# Designing an antibody Fv against a helix-turn-helix regulator

The target is a helix-turn-helix transcriptional regulator from Levilactobacillus, possibly just one domain of it.

Target sequence: MVRKGFPLNRDYVSKPGEILAESLAALGISPGELAHRTATSPDYVAAVLRGDAQITVAFAENLAGIIEMKPAFWLRLDKNYQYFRQHGREMPPHLKK

Starting Fv, with VH and VL each numbered sequentially: VH: DVQLKQSGPGLVQPSQSLSITCTVSGFSLTSYGIHWVRQSPGKGLEWLGVILPNGNTKYNAAFISRLTISKDNSKSQVFFKMNSLQANDTGIYYCGRDSTVFALAYWGQGTSVTVSS VL: DIQMTQTTSSLSASLGDRVTISCRASQDVAGWLNWYQQKPDGTVKLLIYYATRLQSGVPSRFSGSGSGTDYSLTISNLEQEDIATYFCQQTWGFPLTFGGGTKLEIK

Predicted complex (target, then binder):
Amino acid sequence: MVRKGFPLNRDYVSKPGEILAESLAALGISPGELAHRTATSPDYVAAVLRGDAQITVAFAENLAGIIEMKPAFWLRLDKNYQYFRQHGREMPPHLKK
Amino acid sequence: DVQLKQSGPGLVQPSQSLSITCTVSGFSLTSYGIHWVRQSPGKGLEWLGVILPNGNTKYNAAFISRLTISKDNSKSQVFFKMNSLQANDTGIYYCGRDSTVFALAYWGQGTSVTVSS
Amino acid sequence: DIQMTQTTSSLSASLGDRVTISCRASQDVAGWLNWYQQKPDGTVKLLIYYATRLQSGVPSRFSGSGSGTDYSLTISNLEQEDIATYFCQQTWGFPLTFGGGTKLEIK
């Protein structure tokens, strides 16, 4: 059994960094290329991919030019993930936008 | 179980072409990229290129003029072809499955290639 | 291209020892660094990814550390099966590049 930071219940919430990493691997885009094309720092890109940083609106908008996903996809995914990290449970439907 | 099995000739004459087939199982070539890496006495491990899930390729610039990677998703086969081999191309050639952003968690058994007269 | 340097090409140690293998990148790779084990028969196995994360099925006596340009693989409590050559690899940028390897032998 491998536990990646969070207890069993984290399995209900997708990690944006893991989704992003899978997309980069599929498209053949390195983290360095991503940092360059999104005009962000290497450390920020690395932190997002690890799940340690929030996805900013600017980053999500720049991702839309690289990965065929609307900015809202990333922002919603990250909002759910950050809520889960903070509270240990999924965001209730009435708080989702 | 994820497996990558390699086949191809082990002895190649100078100026000839090298062809290796990497046959995969336990996953779909439409979901994962397949990388090629060689190991030689003079240069150690060198990344040669990748064929992506969508069929697009990226090559190491040092090899791009003579290297072609292709695949047949339905047969679960990846094809490696390198032209104009010389003595310094002698080495072991590996295919590997991309996992999380170019970490190669699964490797083929390697194909030993000798380029001689 | 990002050059990866393992200055120690060969290392001898005794069973039970703690061994540290170093790797340096020619530029900051922001923790995008992997470690591989190659057995004498040529079999290659991923040990560590993202500089510090243990791959599934790898014994916990293996650990990775480092940041920026300087990275290390540590093997605690060395065992006979650890006879191998160890390679670092950066994945920050294409082309992906490997260190020259550190061959580990048991005294």

Every structure and outcome we discuss is a computational prediction, with nothing measured.

## Trial 1

We begin with VH L52D and K58N, and the variant ranks far lower than the starting design. In that parent, VH L52 rests against target L27 and G28, while VH K58 hydrogen-bonds to the G28 backbone and forms a salt bridge with target E33. The variant has no reliable pose. Plausibly, aspartate suits the nonpolar patch poorly and asparagine cannot replace the positive charge.

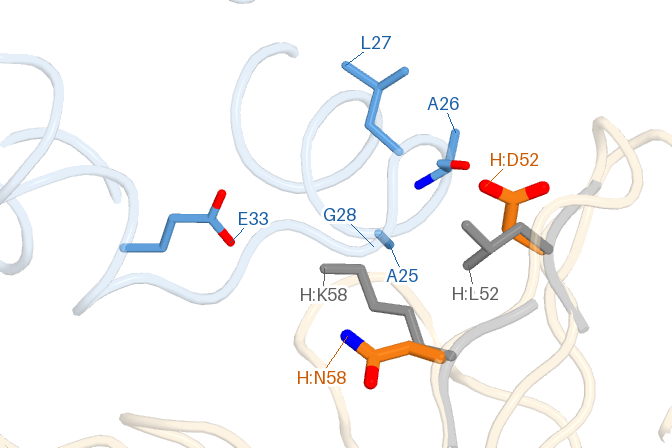
VH L52D and K58N laid onto the parent's pose near target L27, G28 and E33, with old side chains gray, new ones orange and target residues blue. Only one of the repeated predictions is pictured each time, with dashes for its possible hydrogen bonds; the text counts only contacts that most of the models share.

## Trial 2

VH K58R and V101L, with VL T52S, give a better predicted binder. In CDR-H3, valine only grazes target A21, whereas the longer leucine reaches L24, A25 and P31, probably filling nonpolar space. VH R58 preserves the lysine's hydrogen bond and salt bridge. VL position 52 makes no lasting contact either way, and VL Y50 gains a hydrogen bond to target R50. All three edits carry forward, sharing the credit.

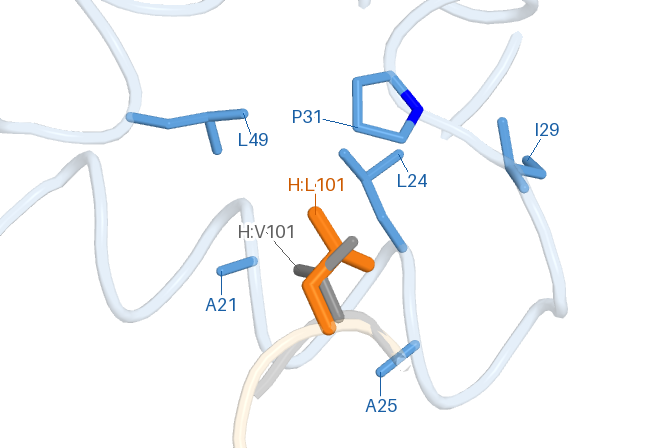
VH V101L beside target A21, L24, A25 and P31.

## Trial 3

Next come VH F102Y, VL W32M and VL G93D, and the design ranks higher. VH Y102 keeps most of the phenylalanine's packing and adds hydrogen bonds to the backbone of target L24 and I29, presumably through its hydroxyl. Flexible VL M32 retains target P31 and L49 and adds A46. VL D93 hydrogen-bonds to target S30, which glycine hardly reached. Although VL Y50 loses its hydrogen bond, this becomes the parent.

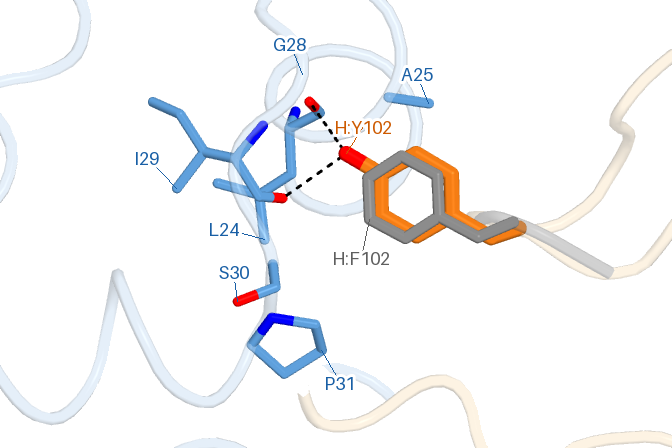
VH F102Y among target L24, A25, G28, I29 and S30.

## Trial 4

With VH L101F, VH Y102N and VL T91V, we get a poorer predicted binder. VH F101 holds target A21 but loses L24 and P31, suggesting that a rigid ring fits badly. The short VH N102 loses the backbone hydrogen bonds and packs only against target A25. VL position 91 stays peripheral, and a new salt bridge from VL R53 to target E18 apparently cannot compensate.

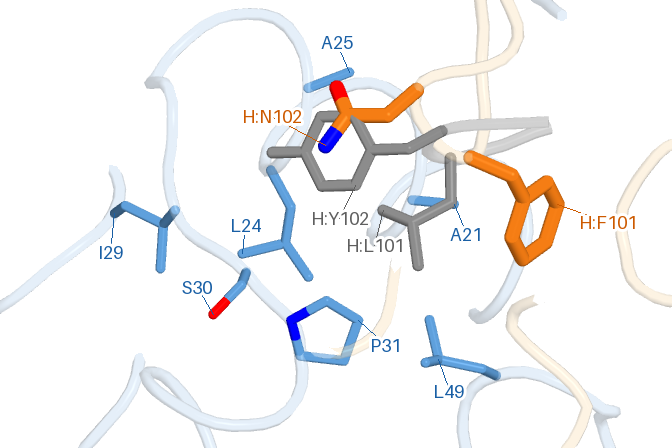
VH L101F and Y102N near target A21, L24, A25, I29 and P31.

## Trial 5

VH Y32F and R58I rank far lower than the parent, and no dependable pose emerges. In the parent, VH Y32 lies against target R3, and VH R58 engages G28 and E33. Phenylalanine keeps the ring, but isoleucine can offer neither a side-chain hydrogen bond nor a salt bridge, making it the likelier cause.

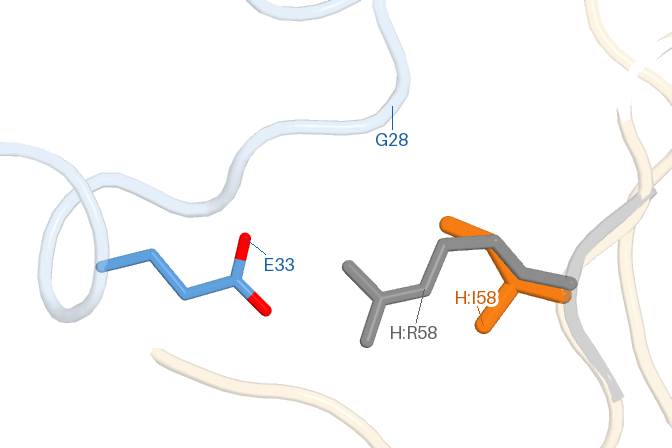
VH R58I laid onto the parent's pose beside target G28 and E33.

## Trial 6

Combining VH D98G, VL R53K and VL W92E makes a much poorer predicted binder, with no convincing pose. The parent's VH D98 pairs with target R3, and VL R53 contacts R50. Its VL W92, in CDR-L3, covers target P31, G32, A35 and P42. Replacing that broad ring with a charge looks costly, though the edits are not tested separately.

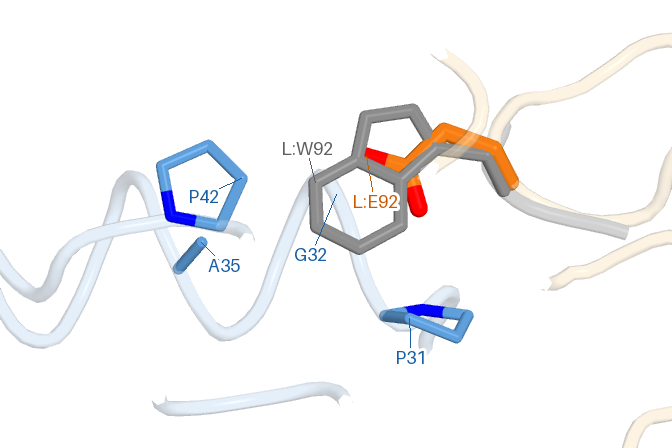
VL W92E laid onto the parent's pose near target P31, G32, A35 and P42.

## Trial 7

After VH S31L, VL T91K and VL F94G, the design ranks far lower. Glycine removes the packing of VL F94 on target G28 and S30, while VL K91 merely skims P31 and VH L31 finds no stable contact. The pose moves, and VH Y102 loses its hydrogen bond to target L24. A looser CDR-L3 or an awkwardly placed charge could be responsible.

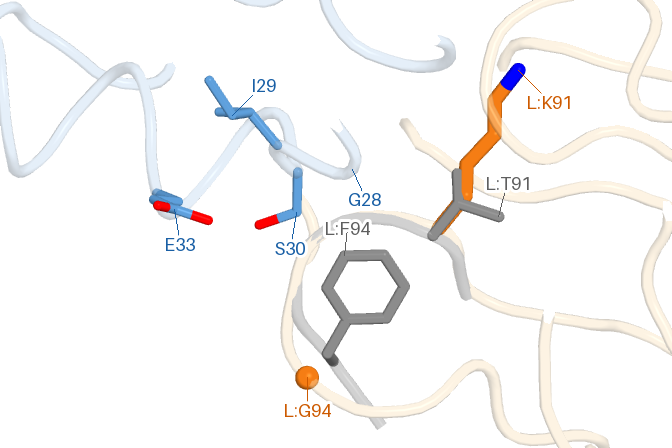
VL F94G and T91K near target G28, I29, S30 and E33.

## Trial 8

Now we take VH D98E, VH Y102F and VL M32W, which rank lower. Two of these undo edits from trial 3: VH F102 still packs but cannot make the tyrosine's hydrogen bonds, and VL W32 loses target A46. VH E98 also gives up the salt bridge to target R3. The result fits a useful role for the hydroxyl without isolating it.

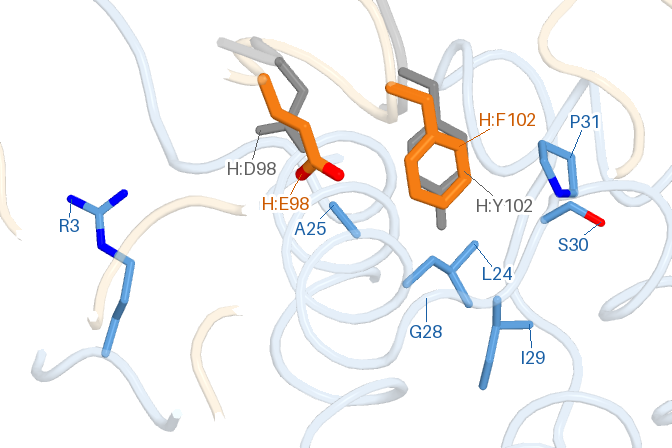
VH Y102F and D98E with target R3, L24, A25 and I29.

## Trial 9

VH S31Y, VL D28I and VL F94P leave the ranking about the same, so the parent stays. VL I28 removes a negative charge near target D43 but makes no contact, and VH Y31 makes none either. VL P94 only brushes target S30 and E33. The phenylalanine's packing therefore seems dispensable, unless relief of the charge repulsion offsets its loss.

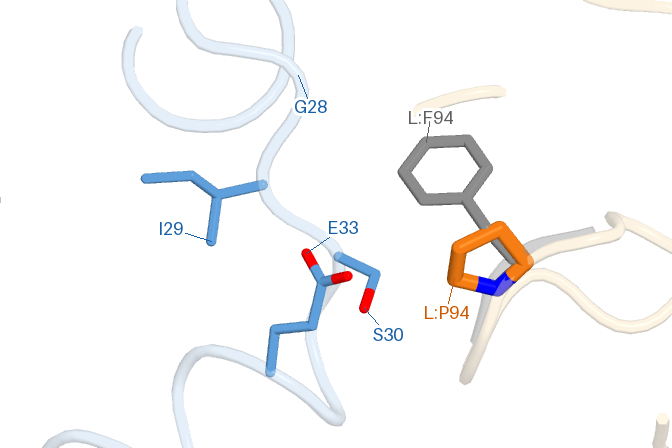
VL F94P beside target G28, S30 and E33.

## Trial 10

The pair VH D98N and VL T91I yields a better predicted binder and becomes the parent. VH N98 gives up the salt bridge to target R3, and VL I91, like threonine, scarcely meets P31. Elsewhere, VH L52 regains target L27 while VL M32 loses L49. These contacts do not explain the improvement, but the R3 salt bridge is evidently optional.

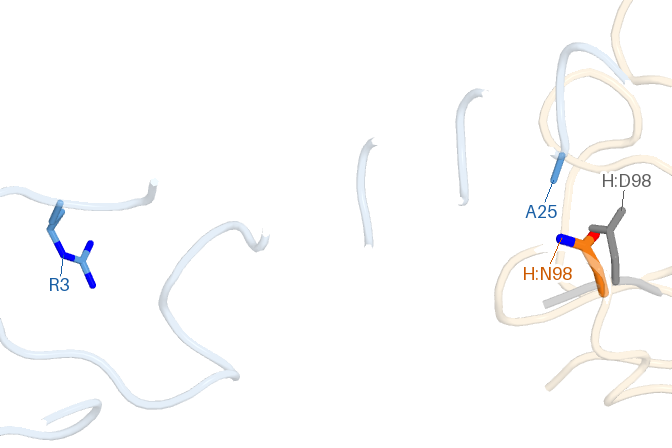
VH D98N near target R3 and A25.

## Trial 11

This variant carries VH L52E, VL Y50H and VL R53Q, and it ranks lower. VH E52 keeps target G28 but loses L27. In CDR-L2, the smaller VL H50 largely withdraws from target L49 and R50, and VL Q53 loses the hydrogen bond to the R50 backbone. Thinner packing on both sides of the site may explain the drop.

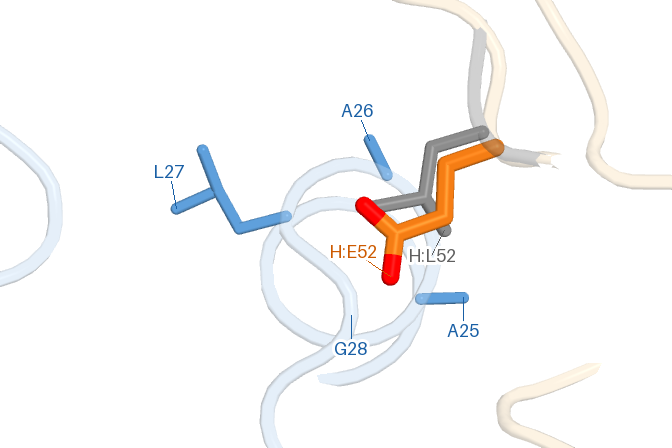
VH L52E beside target A26, L27 and G28.

## Trial 12

A poorer predicted binder comes from VH R58A, VH L101M and VL I91V. VH M101 keeps the leucine's contacts and adds target L49, and VL V91 remains at the margin. VH A58, however, is too short to reach target G28 or E33, and VH L52 slips off L27. Losing the arginine is the most plausible cost.

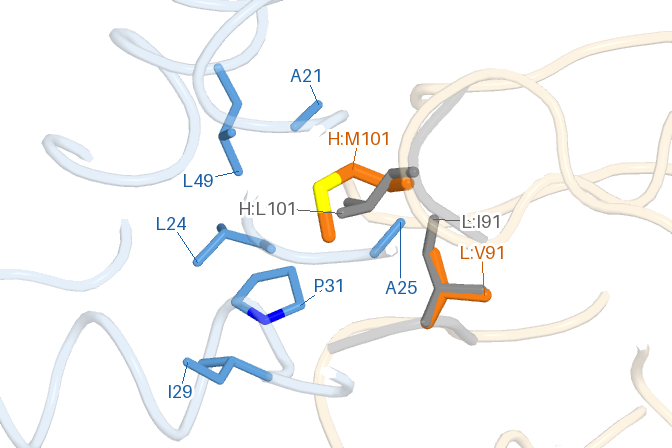
VH L101M and VL I91V near target A21, L24, P31 and L49.

## Trial 13

VL R53N and I91V rank roughly level with the parent, which we keep. VL N53 loses the hydrogen bond and packing at target R50, while VL V91 still just grazes P31. Those arginine contacts seem to matter little, perhaps because they bring like charges together. This shifts suspicion in trial 11 toward its other edits.

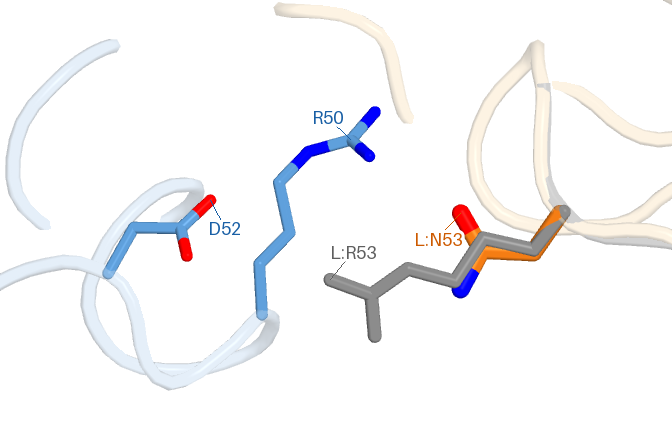
VL R53N beside target R50 and D52.

## Trial 14

With VH L52R, VH N98D and VL I91V, the design ranks far lower, and its pose cannot be trusted. Earlier parents carried VH D98, and trial 13 tolerated VL V91. That points toward VH R52, a long, charged side chain where leucine lay against target L27 and G28.

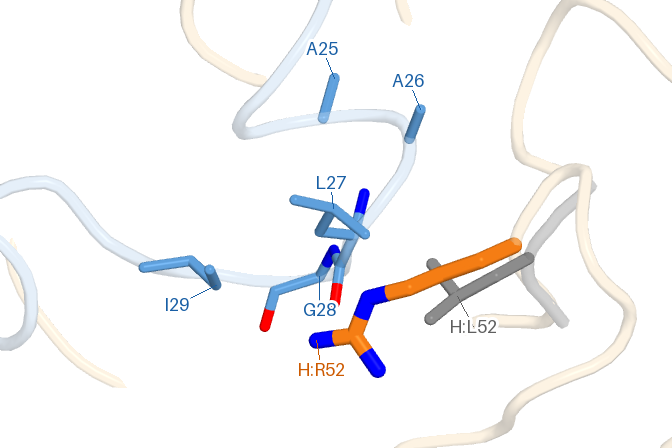
VH L52R laid onto the parent's pose near target A26, L27 and G28.

## Trial 15

VH L52Y, VH Y102Q and VL Y50T produce a far poorer predicted binder. VH Y52 trades target L27 and G28 for A25. VH Q102 loses the backbone hydrogen bonds and most packing, and neighbouring VH L101 lets go of target L24 and P31. VL T50 gains hydrogen bonds to target R50, but these apparently cannot offset the disruption around CDR-H3.

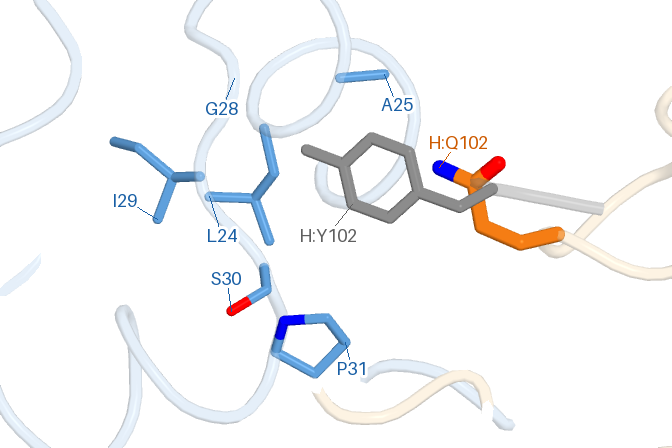
VH Y102Q near target L24, A25, G28 and I29.

## Trial 16

VH L52D, VH R58E and VL A30V rank far lower. The Fv relocates: VH E58 now meets target P93, VL V30 leaves P42 for A72 and F73, and VH D52 abandons L27 and G28. The charge reversal would put a glutamate opposite target E33, so repulsion may help dislodge the original pose.

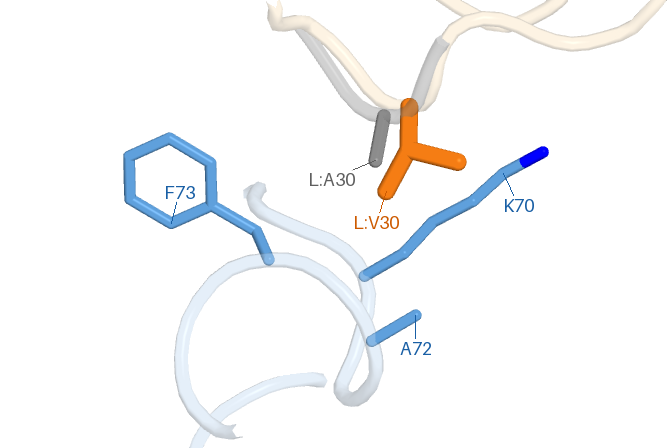
VL A30V beside target K70, A72 and F73, with the parent laid onto the new pose.

## What this target wants

The best design comes from trial 10. It ranks far higher than the start and has a confidently predicted interface. It carries VH K58R, D98N, V101L and F102Y, with VL W32M, T52S, T91I and G93D.

Final sequences: VH: DVQLKQSGPGLVQPSQSLSITCTVSGFSLTSYGIHWVRQSPGKGLEWLGVILPNGNTRYNAAFISRLTISKDNSKSQVFFKMNSLQANDTGIYYCGRNSTLYALAYWGQGTSVTVSS VL: DIQMTQTTSSLSASLGDRVTISCRASQDVAGMLNWYQQKPDGTVKLLIYYASRLQSGVPSRFSGSGSGTDYSLTISNLEQEDIATYFCQQIWDFPLTFGGGTKLEIK

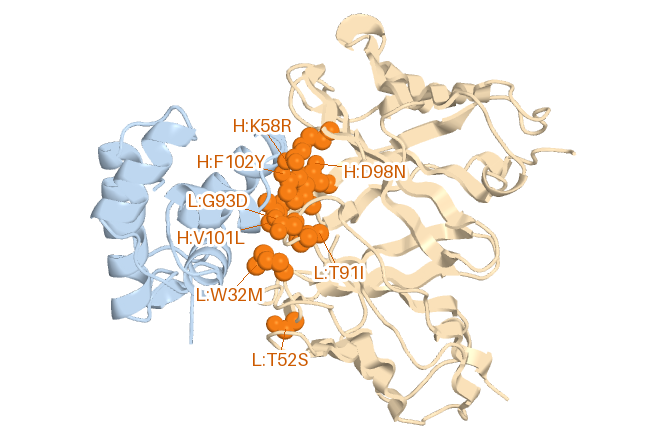
The final complex, with the target pale blue, the Fv pale orange and side chains that differ from the start as orange spheres.

The predictions favor close packing around target L24 through E33, secured by a few polar contacts. On VH, they favor leucine at 52 against target L27 and G28, and a long positive side chain at 58 for G28 and E33. CDR-H3 appears to want an aliphatic residue at 101 and tyrosine at 102, which both packs and hydrogen-bonds to the target backbone.

On VL, the favored design has W92 over target P31 through P42, D93 bonding to S30, M32 against P31 and A46, and Y50 against L49 and R50. VL positions 53 and 94 look more forgiving, and VH 98 needs no salt bridge.

Since edits came in groups, these preferences remain inferences. The predictions argue against charged or aromatic residues at VH 52, losing the positive charge at VH 58, a ring at VH 101, replacing the tyrosine at VH 102, and putting a charge at VL 91 or 92.